# Fitting a minibinder to the tail of dephospho-CoA kinase

A tyrosine on the target's C-terminal helix marked this site, with leucines and isoleucines to one side and a cluster of arginines and lysine to the other. The target was dephospho-CoA kinase from an unclassified Elusimicrobiota bacterium, and the binder was an 88-residue protein that met it through helices 1 and 3.

Target sequence: MIIGLTGGIASGKSLALREFSRCGARALALDDVARLQARRGGPAYHGIIKAFGPAVLDSSGEIDRSRLGRRVFASVSARRKLEKITHPVILREMRKQVCGRGGGPCVVDAPLLFEAGLQKEFDLTLLVAAGCGLQLSRLKRREGLSLVQARRRIAAQMPFSAKEKLADIVLRNKGSRKEFQRRIRQYYRALELIGA

Starting binder: METRRERFKRFRREFRELKKLIEEEVEKFIRKLPDVSFDDIVEFVEETADKFLEEALKRFGGEDKRFRRKWVALFRLVKFDILDQYED

Co-folded model of the target and the binder:
């Protein structure tokens, strides 16, 4: 069973992923898989250069994620172009890594799950939800953002109400770390039985 | 034989339908009792879910241990989701 995990900025998604892993879930970060596929010698490397030119390379000949990110951030067509190159190889590697032994749930961290339209690639989707105030507090504390900067980061996301309608299960983080971890353990036990 | 995709589509539908049914019973319960506490809601949700689970196992489950465990897990998820809406 392959579970896609996502959440809004500063929702507690990392805490949820770690707690699922402590329960025995296989955990995978799609961003880490994507980095490997785009590395020099990786299956996406030449395709990215062909599509965006050598200007996205750093001095070592590796793809500079910051330069590539700036090109696709404000352009839907550029983003779709990158996704057509990268998604097939990322998803193939994801499926290979999740097909391991154990037979339990595999939880895949997919920060842009709904924005990238990846819902169908997973058996179930989980959305970590937190109130706006909690997100703002965490962005200010953990990332050193001003209030204005934090509000902009939250506003740049797909609206939470749209994500909630798309998600199969919503994991609500009400602020207590211990209580959220306990809820994650309860959900995992149930998901393990559904997947068996 | 049902495919994995079809199985999880059916699970998602069943989760939402069961949640709706239990939520409707909870609303009726609260409406009849003006001073309902969270503990009263917990007890009512637990009792209501257990009755629906027993009915579902009688209709569909038979003695298949794997099928019974999946129904139990479904009901646990529904209970967690509903109670989360009423907890302070």

Nothing was measured: the complexes were predicted, and effects on binding were inferred from how their interfaces scored. Each step made one or more swaps in the binder's parent sequence, the best design up to that point.

## The basic cluster beside Tyr187

The first step was Glu87→Asp. On helix 3, Glu87 formed a salt bridge with the target's Arg183, made a backbone hydrogen bond to Lys174 and sat near the like-charged Glu179. Expected binding was essentially unchanged, and the parent sequence stayed. Aspartate kept both bonds and avoided Glu179, to no evident benefit.

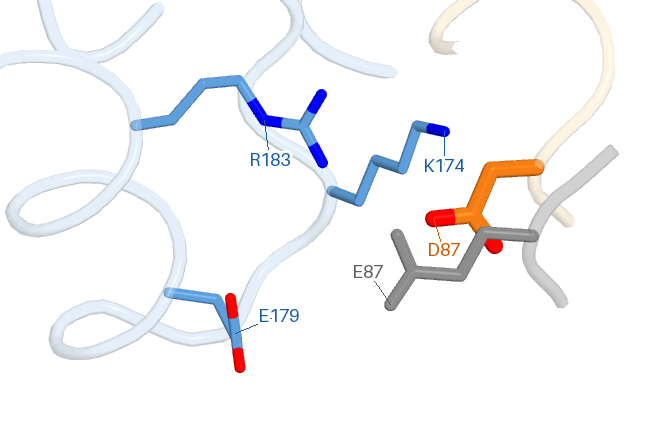
Glu87→Asp near Lys174, Glu179 and Arg183, with the old side chain gray, the new one orange and target residues blue. Here and below, any dashes link polar atoms that lie close in one sampled model; the text goes by what most predictions agree on, which may be fewer bonds.

Next came Ile30→Val, Phe80→Leu and Asp84→Phe. Ile30 had no lasting target contact, Phe80 lay against Gln186 and Tyr187, and Asp84 formed salt bridges with Arg172, Lys174 and Arg183. The variant was expected to be a stronger binder and became the parent sequence. Val30 stayed clear, Leu80 kept the same partners, and Phe84 rested on Arg183, Gln186 and Tyr187, while the binder's Asp81 gained a hydrogen bond to Tyr187. Covering the tyrosine may have outweighed the lost salt bridges, though no swap was tested alone.

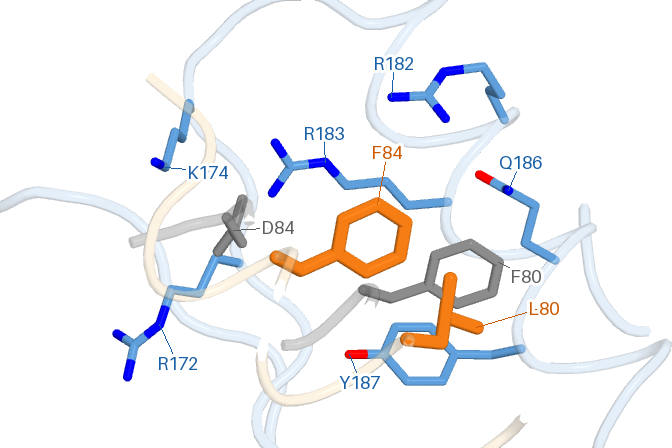
Asp84→Phe and Phe80→Leu with the target's Arg172, Lys174, Arg183, Gln186 and Tyr187.

Asp88→Tyr changed the binder's terminal residue, which grazed Lys174 and Arg183. A weaker binder was expected, so the swap was dropped. Tyrosine found no stable partner, and removing an acid near these basic residues probably cost some attraction.

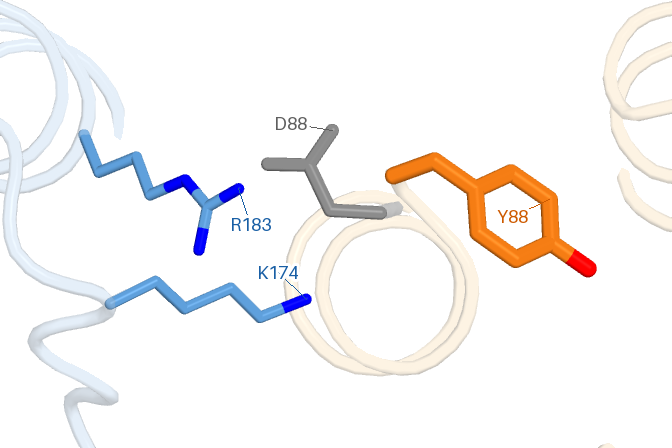
Asp88→Tyr beside the target's Lys174 and Arg183.

## Leu193 and the Asp168 loop

Arg69→Asn and Gln85→Tyr replaced helix 3 residues that had no persistent target contact. This pair was expected to give a stronger binder and was carried forward. Asn69 leaned on the target's Leu193 and hydrogen-bonded to its backbone, while Tyr85 remained unengaged. The short amide seems the likelier contributor, but the pair was not separated.

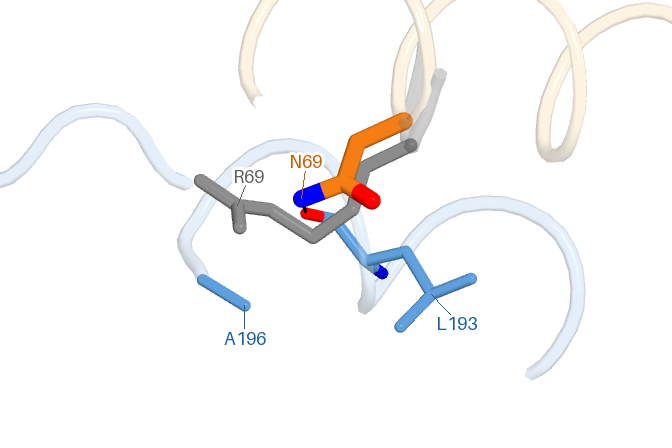
Arg69→Asn near the target's Leu193 and Ala196, with the old binder laid onto the new pose.

On helix 1, Phe15→Asp replaced a ring nestled against the target's Leu124, Asp168 and Ile169. The result was expected to be a much weaker binder and was discarded. No reliable pose emerged. Presumably the swap both stripped away hydrophobic packing and put a negative charge beside Asp168.

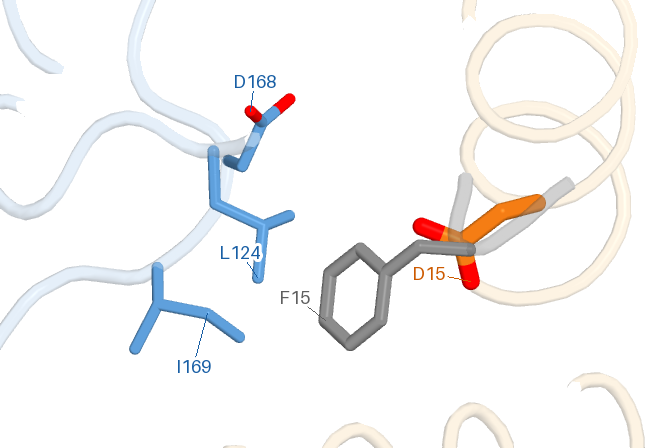
Phe15→Asp with the target's Leu124, Asp168 and Ile169.

Arg16→Glu reversed a charge that paired with Asp168, on a side chain that also hydrogen-bonded to the backbone of Lys165, Leu166 and Ala167. Expected to be a weaker binder, the variant was set aside. Glu16 only brushed Ala167, the pose shifted, and the binder's Phe8 left Met1, Asp123 and Ile194. Arginine can donate hydrogen bonds to backbone carbonyls and glutamate cannot, which likely mattered alongside the charge.

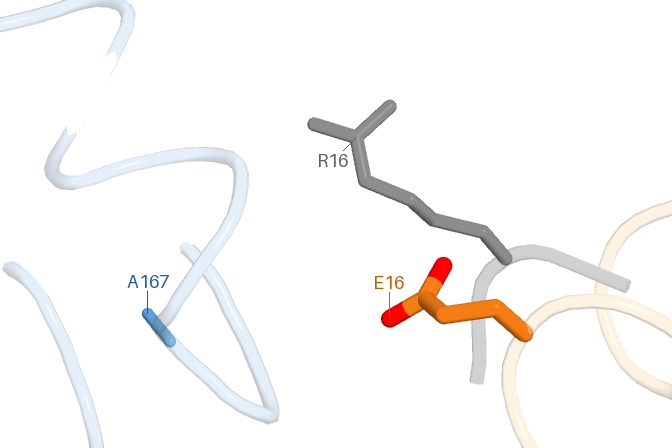
Arg16→Glu near the target's Ala167, with the old binder laid onto the new pose.

Arg12→Glu, Arg76→Phe and Asp81→Gly came together. Arg12 lay along Gln119, Asp123 and Leu124 and formed a salt bridge with Asp168; Arg76 touched Ala190 and Leu193; Asp81 bonded to Tyr187. The combination was expected to be a far weaker binder and was rejected. It could not be placed with confidence. Repulsion from Asp168 is a plausible cause, but either other swap could have contributed.

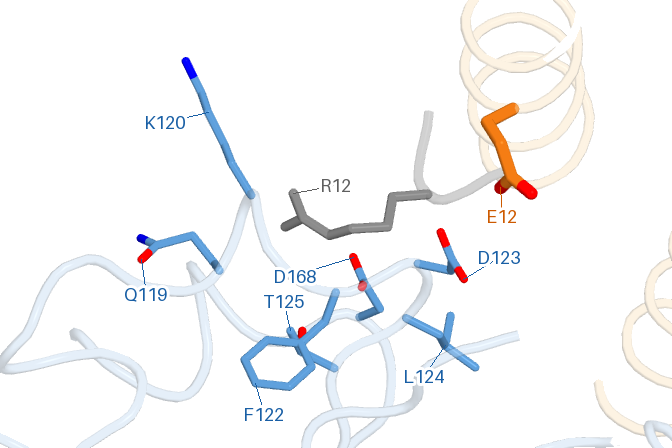
Arg12→Glu near the target's Gln119, Asp123, Leu124 and Asp168, with the variant laid onto the earlier design's pose.

## Along the C-terminal helix

The following step combined Arg5→Lys, Arg7→Lys and Asn69→Glu. Arg5 sat near the target's like-charged Arg95, Arg7 skimmed Ile194, and Asn69 held Leu193. The parent sequence survived, as this was expected to be a weaker binder. Lys5 and Glu69 had no lasting partners, and Lys7 only grazed residues 194 to 196. Losing the amide's backbone bond may account for part of the decline.

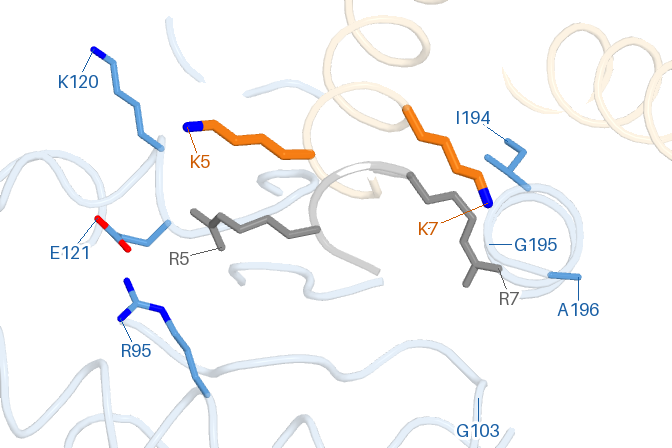
Arg7→Lys and Arg5→Lys with the target's Arg95, Ile194, Gly195 and Ala196.

Asp81→Val and Asp88→Trp replaced acids that, in the current parent sequence, respectively hydrogen-bonded to Tyr187 and formed salt bridges with Lys174 and Arg183. A much weaker binder was expected, and neither swap was kept. Val81 settled against Ile169 and Tyr187, and Trp88 against Lys174. Nonpolar contact apparently could not replace the polar bonds.

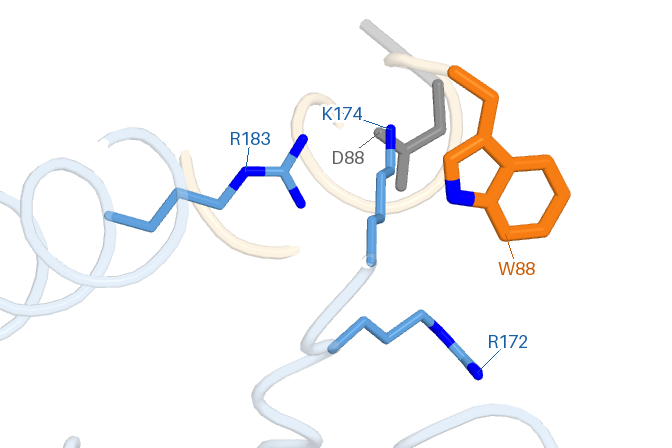
Asp88→Trp with the target's Arg172, Lys174 and Arg183.

Ala73→Gly removed a methyl group resting on the target's Ile194. This variant was expected to be a stronger binder, and it became the parent sequence. Gly73 made only faint contact with Ala190, Leu193 and Ile194, but the binder's Leu77 now reached Ile194, and its Arg7 gained hydrogen bonds to the backbone of Gly195 and Ala196. Glycine usually destabilizes a helix, yet here it may have given the target's tail room to settle.

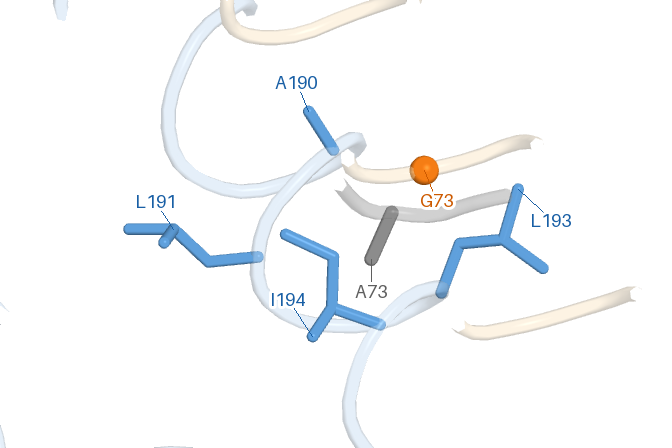
Ala73→Gly facing the target's Ala190, Leu191, Leu193 and Ile194.

Then came Phe8→Tyr, Glu23→Ile and Lys70→Val. Phe8 fitted against Met1, Asp123 and Ile194, Glu23 had no regular partner, and Lys70 brushed Leu193 and Ile194. The trio was expected to make a far weaker binder and went no further. Ile23 and Val70 changed little in their contacts, but Tyr8 merely grazed Asp123, and Arg7 lost its bonds to the target's tail. The added hydroxyl may have fitted poorly in a largely nonpolar spot.

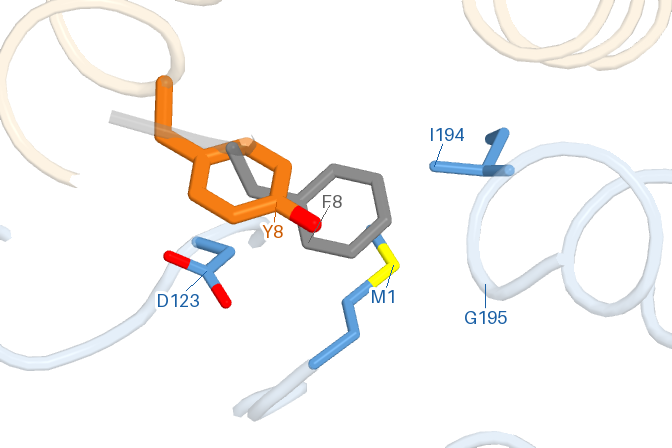
Phe8→Tyr with the target's Met1, Asp123, Ile194 and Gly195.

## Around Arg183 and Tyr187

Arg4→Glu was paired with Phe84→Tyr. Arg4 lightly touched the target's Met1 and Ile2, and Phe84 lay on Arg183 and Tyr187. Expected to be a weaker binder, the pair was not adopted. Tyr84 kept that packing and added a hydrogen bond to Gln186, but Glu4 made no lasting contact and Arg7 again let go of the tail. The cost could have come from either swap.

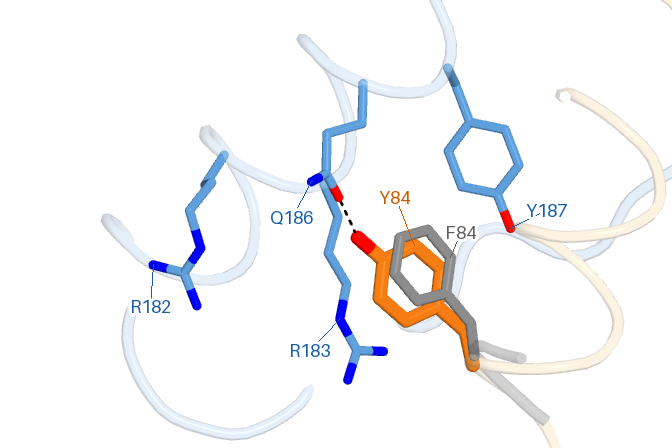
Phe84→Tyr with the target's Arg182, Arg183, Gln186 and Tyr187.

Phe11→Tyr and Phe84→Arg altered the ring covering Met1, Leu124 and Ile194 and the ring on Arg183 and Tyr187. This time a much weaker binder was expected, and the parent sequence stood. Tyr11 lost its packing, and Arg7 its tail bonds. Arg84 left Tyr187, bonding to Glu179 and the backbone of Arg172 and Lys174 while approaching the like-charged Arg183. Those bonds apparently did not offset the lost aromatic contacts.

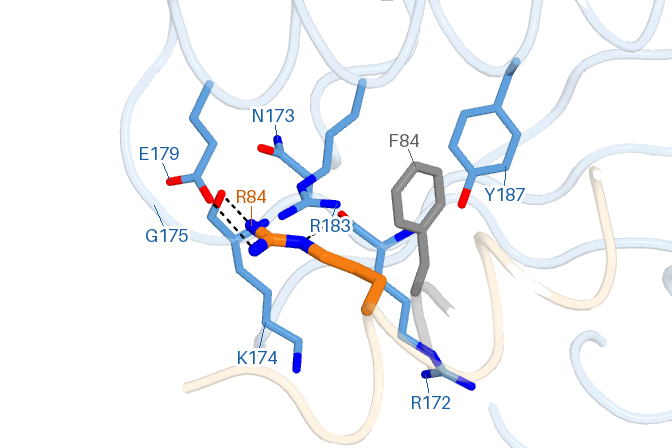
Phe84→Arg with the target's Arg172, Lys174, Glu179, Arg183 and Tyr187.

Glu87→Asp returned in the newer parent sequence, where Glu87 still paired with Arg183 near Glu179. It was expected to be neither a stronger nor a weaker binder, and was not kept. Aspartate had the same neighbors, suggesting that side-chain length mattered little here.

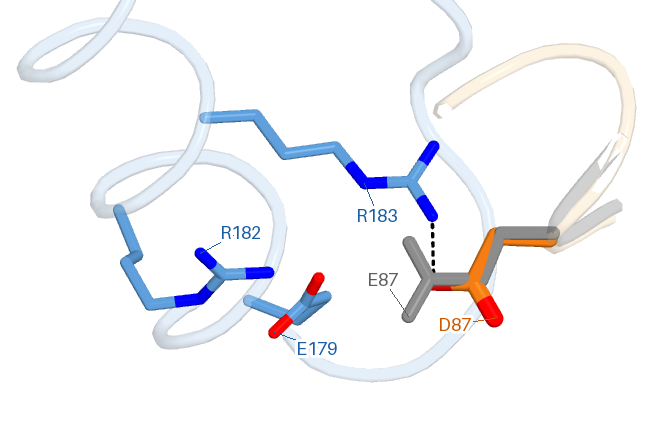
Glu87→Asp with the target's Glu179, Arg182 and Arg183.

The same Glu87→Asp then joined Val78→Ile and Asp81→Glu. Val78 had no stable target contact, while Asp81 touched Ile169 and bonded to Tyr187. The outcome was expected to be a weaker binder, leaving the parent sequence in place. Ile78 stayed unengaged and Asp87 kept its salt bridge, but Glu81 traded Tyr187 for the backbone of Val170, and Arg7's tail bonds vanished. Since Asp87 alone was neutral, the longer acid at 81 is a reasonable suspect.

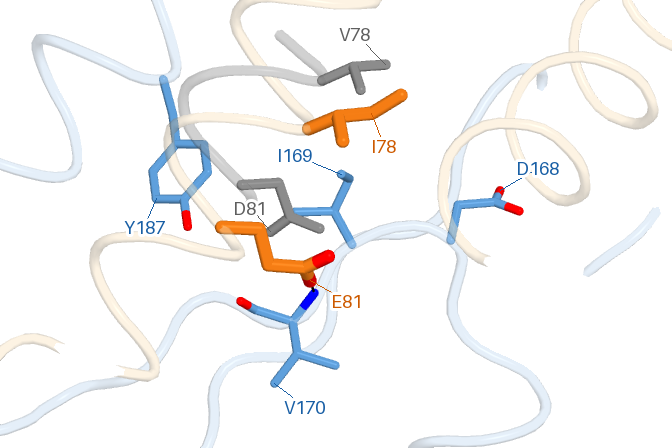
Asp81→Glu and Val78→Ile with the target's Asp168, Ile169, Val170 and Tyr187.

Arg4→Lys, Arg5→Glu and Phe84→Ile changed, respectively, a residue grazing Met1 and Ile2, one without a lasting partner, and the ring on Arg183 and Tyr187. The variant was expected to be a far weaker binder and was dropped. Lys4 and Glu5 found no partners, while Ile84 kept the ring's neighbors and added Lys174. The pose shifted and Arg7 released the tail, but the contacts did not reveal which swap was responsible.

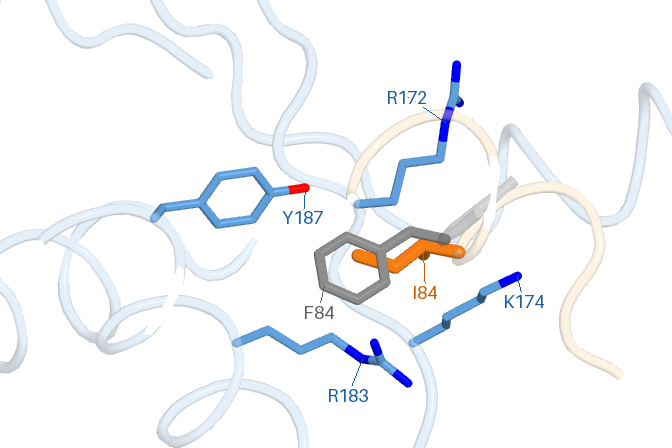
Phe84→Ile near the target's Arg172, Lys174, Arg183 and Tyr187, with the old binder laid onto the new pose.

## The whole interface

The best design carried Ile30→Val, Arg69→Asn, Ala73→Gly, Phe80→Leu, Asp84→Phe and Gln85→Tyr. Its interface was predicted with confidence, and it was expected to be a much stronger binder than the starting design.

Final binder: METRRERFKRFRREFRELKKLIEEEVEKFVRKLPDVSFDDIVEFVEETADKFLEEALKRFGGEDKRFRNKWVGLFRLVKLDILFYYED

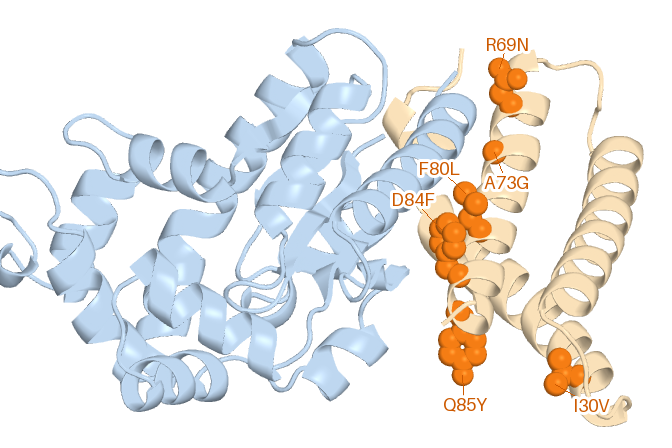
The final complex, with the target pale blue, the binder pale orange and side chains that differ from the start as orange spheres.

On helix 1, the predictions favored phenylalanines at 8, 11 and 15 over the target's Met1, Leu124, Ile169 and Ile194. They also favored arginines at 12 and 16 facing Asp168, and at 7 reaching the tail's backbone. On helix 3, the preferred design placed Asn69 by Leu193, glycine at 73 and Leu77 in the hydrophobic center. Leu80, Asp81 and Phe84 surrounded Tyr187, and acids at 87 and 88 met the basic cluster, with either acid serving at 87.

The predictions argued against negative charge near Asp168 and aromatic residues at 88. With less certainty, because those swaps came in groups, they also disfavored tyrosine at 8 or 11 and replacing Asp81 or Phe84.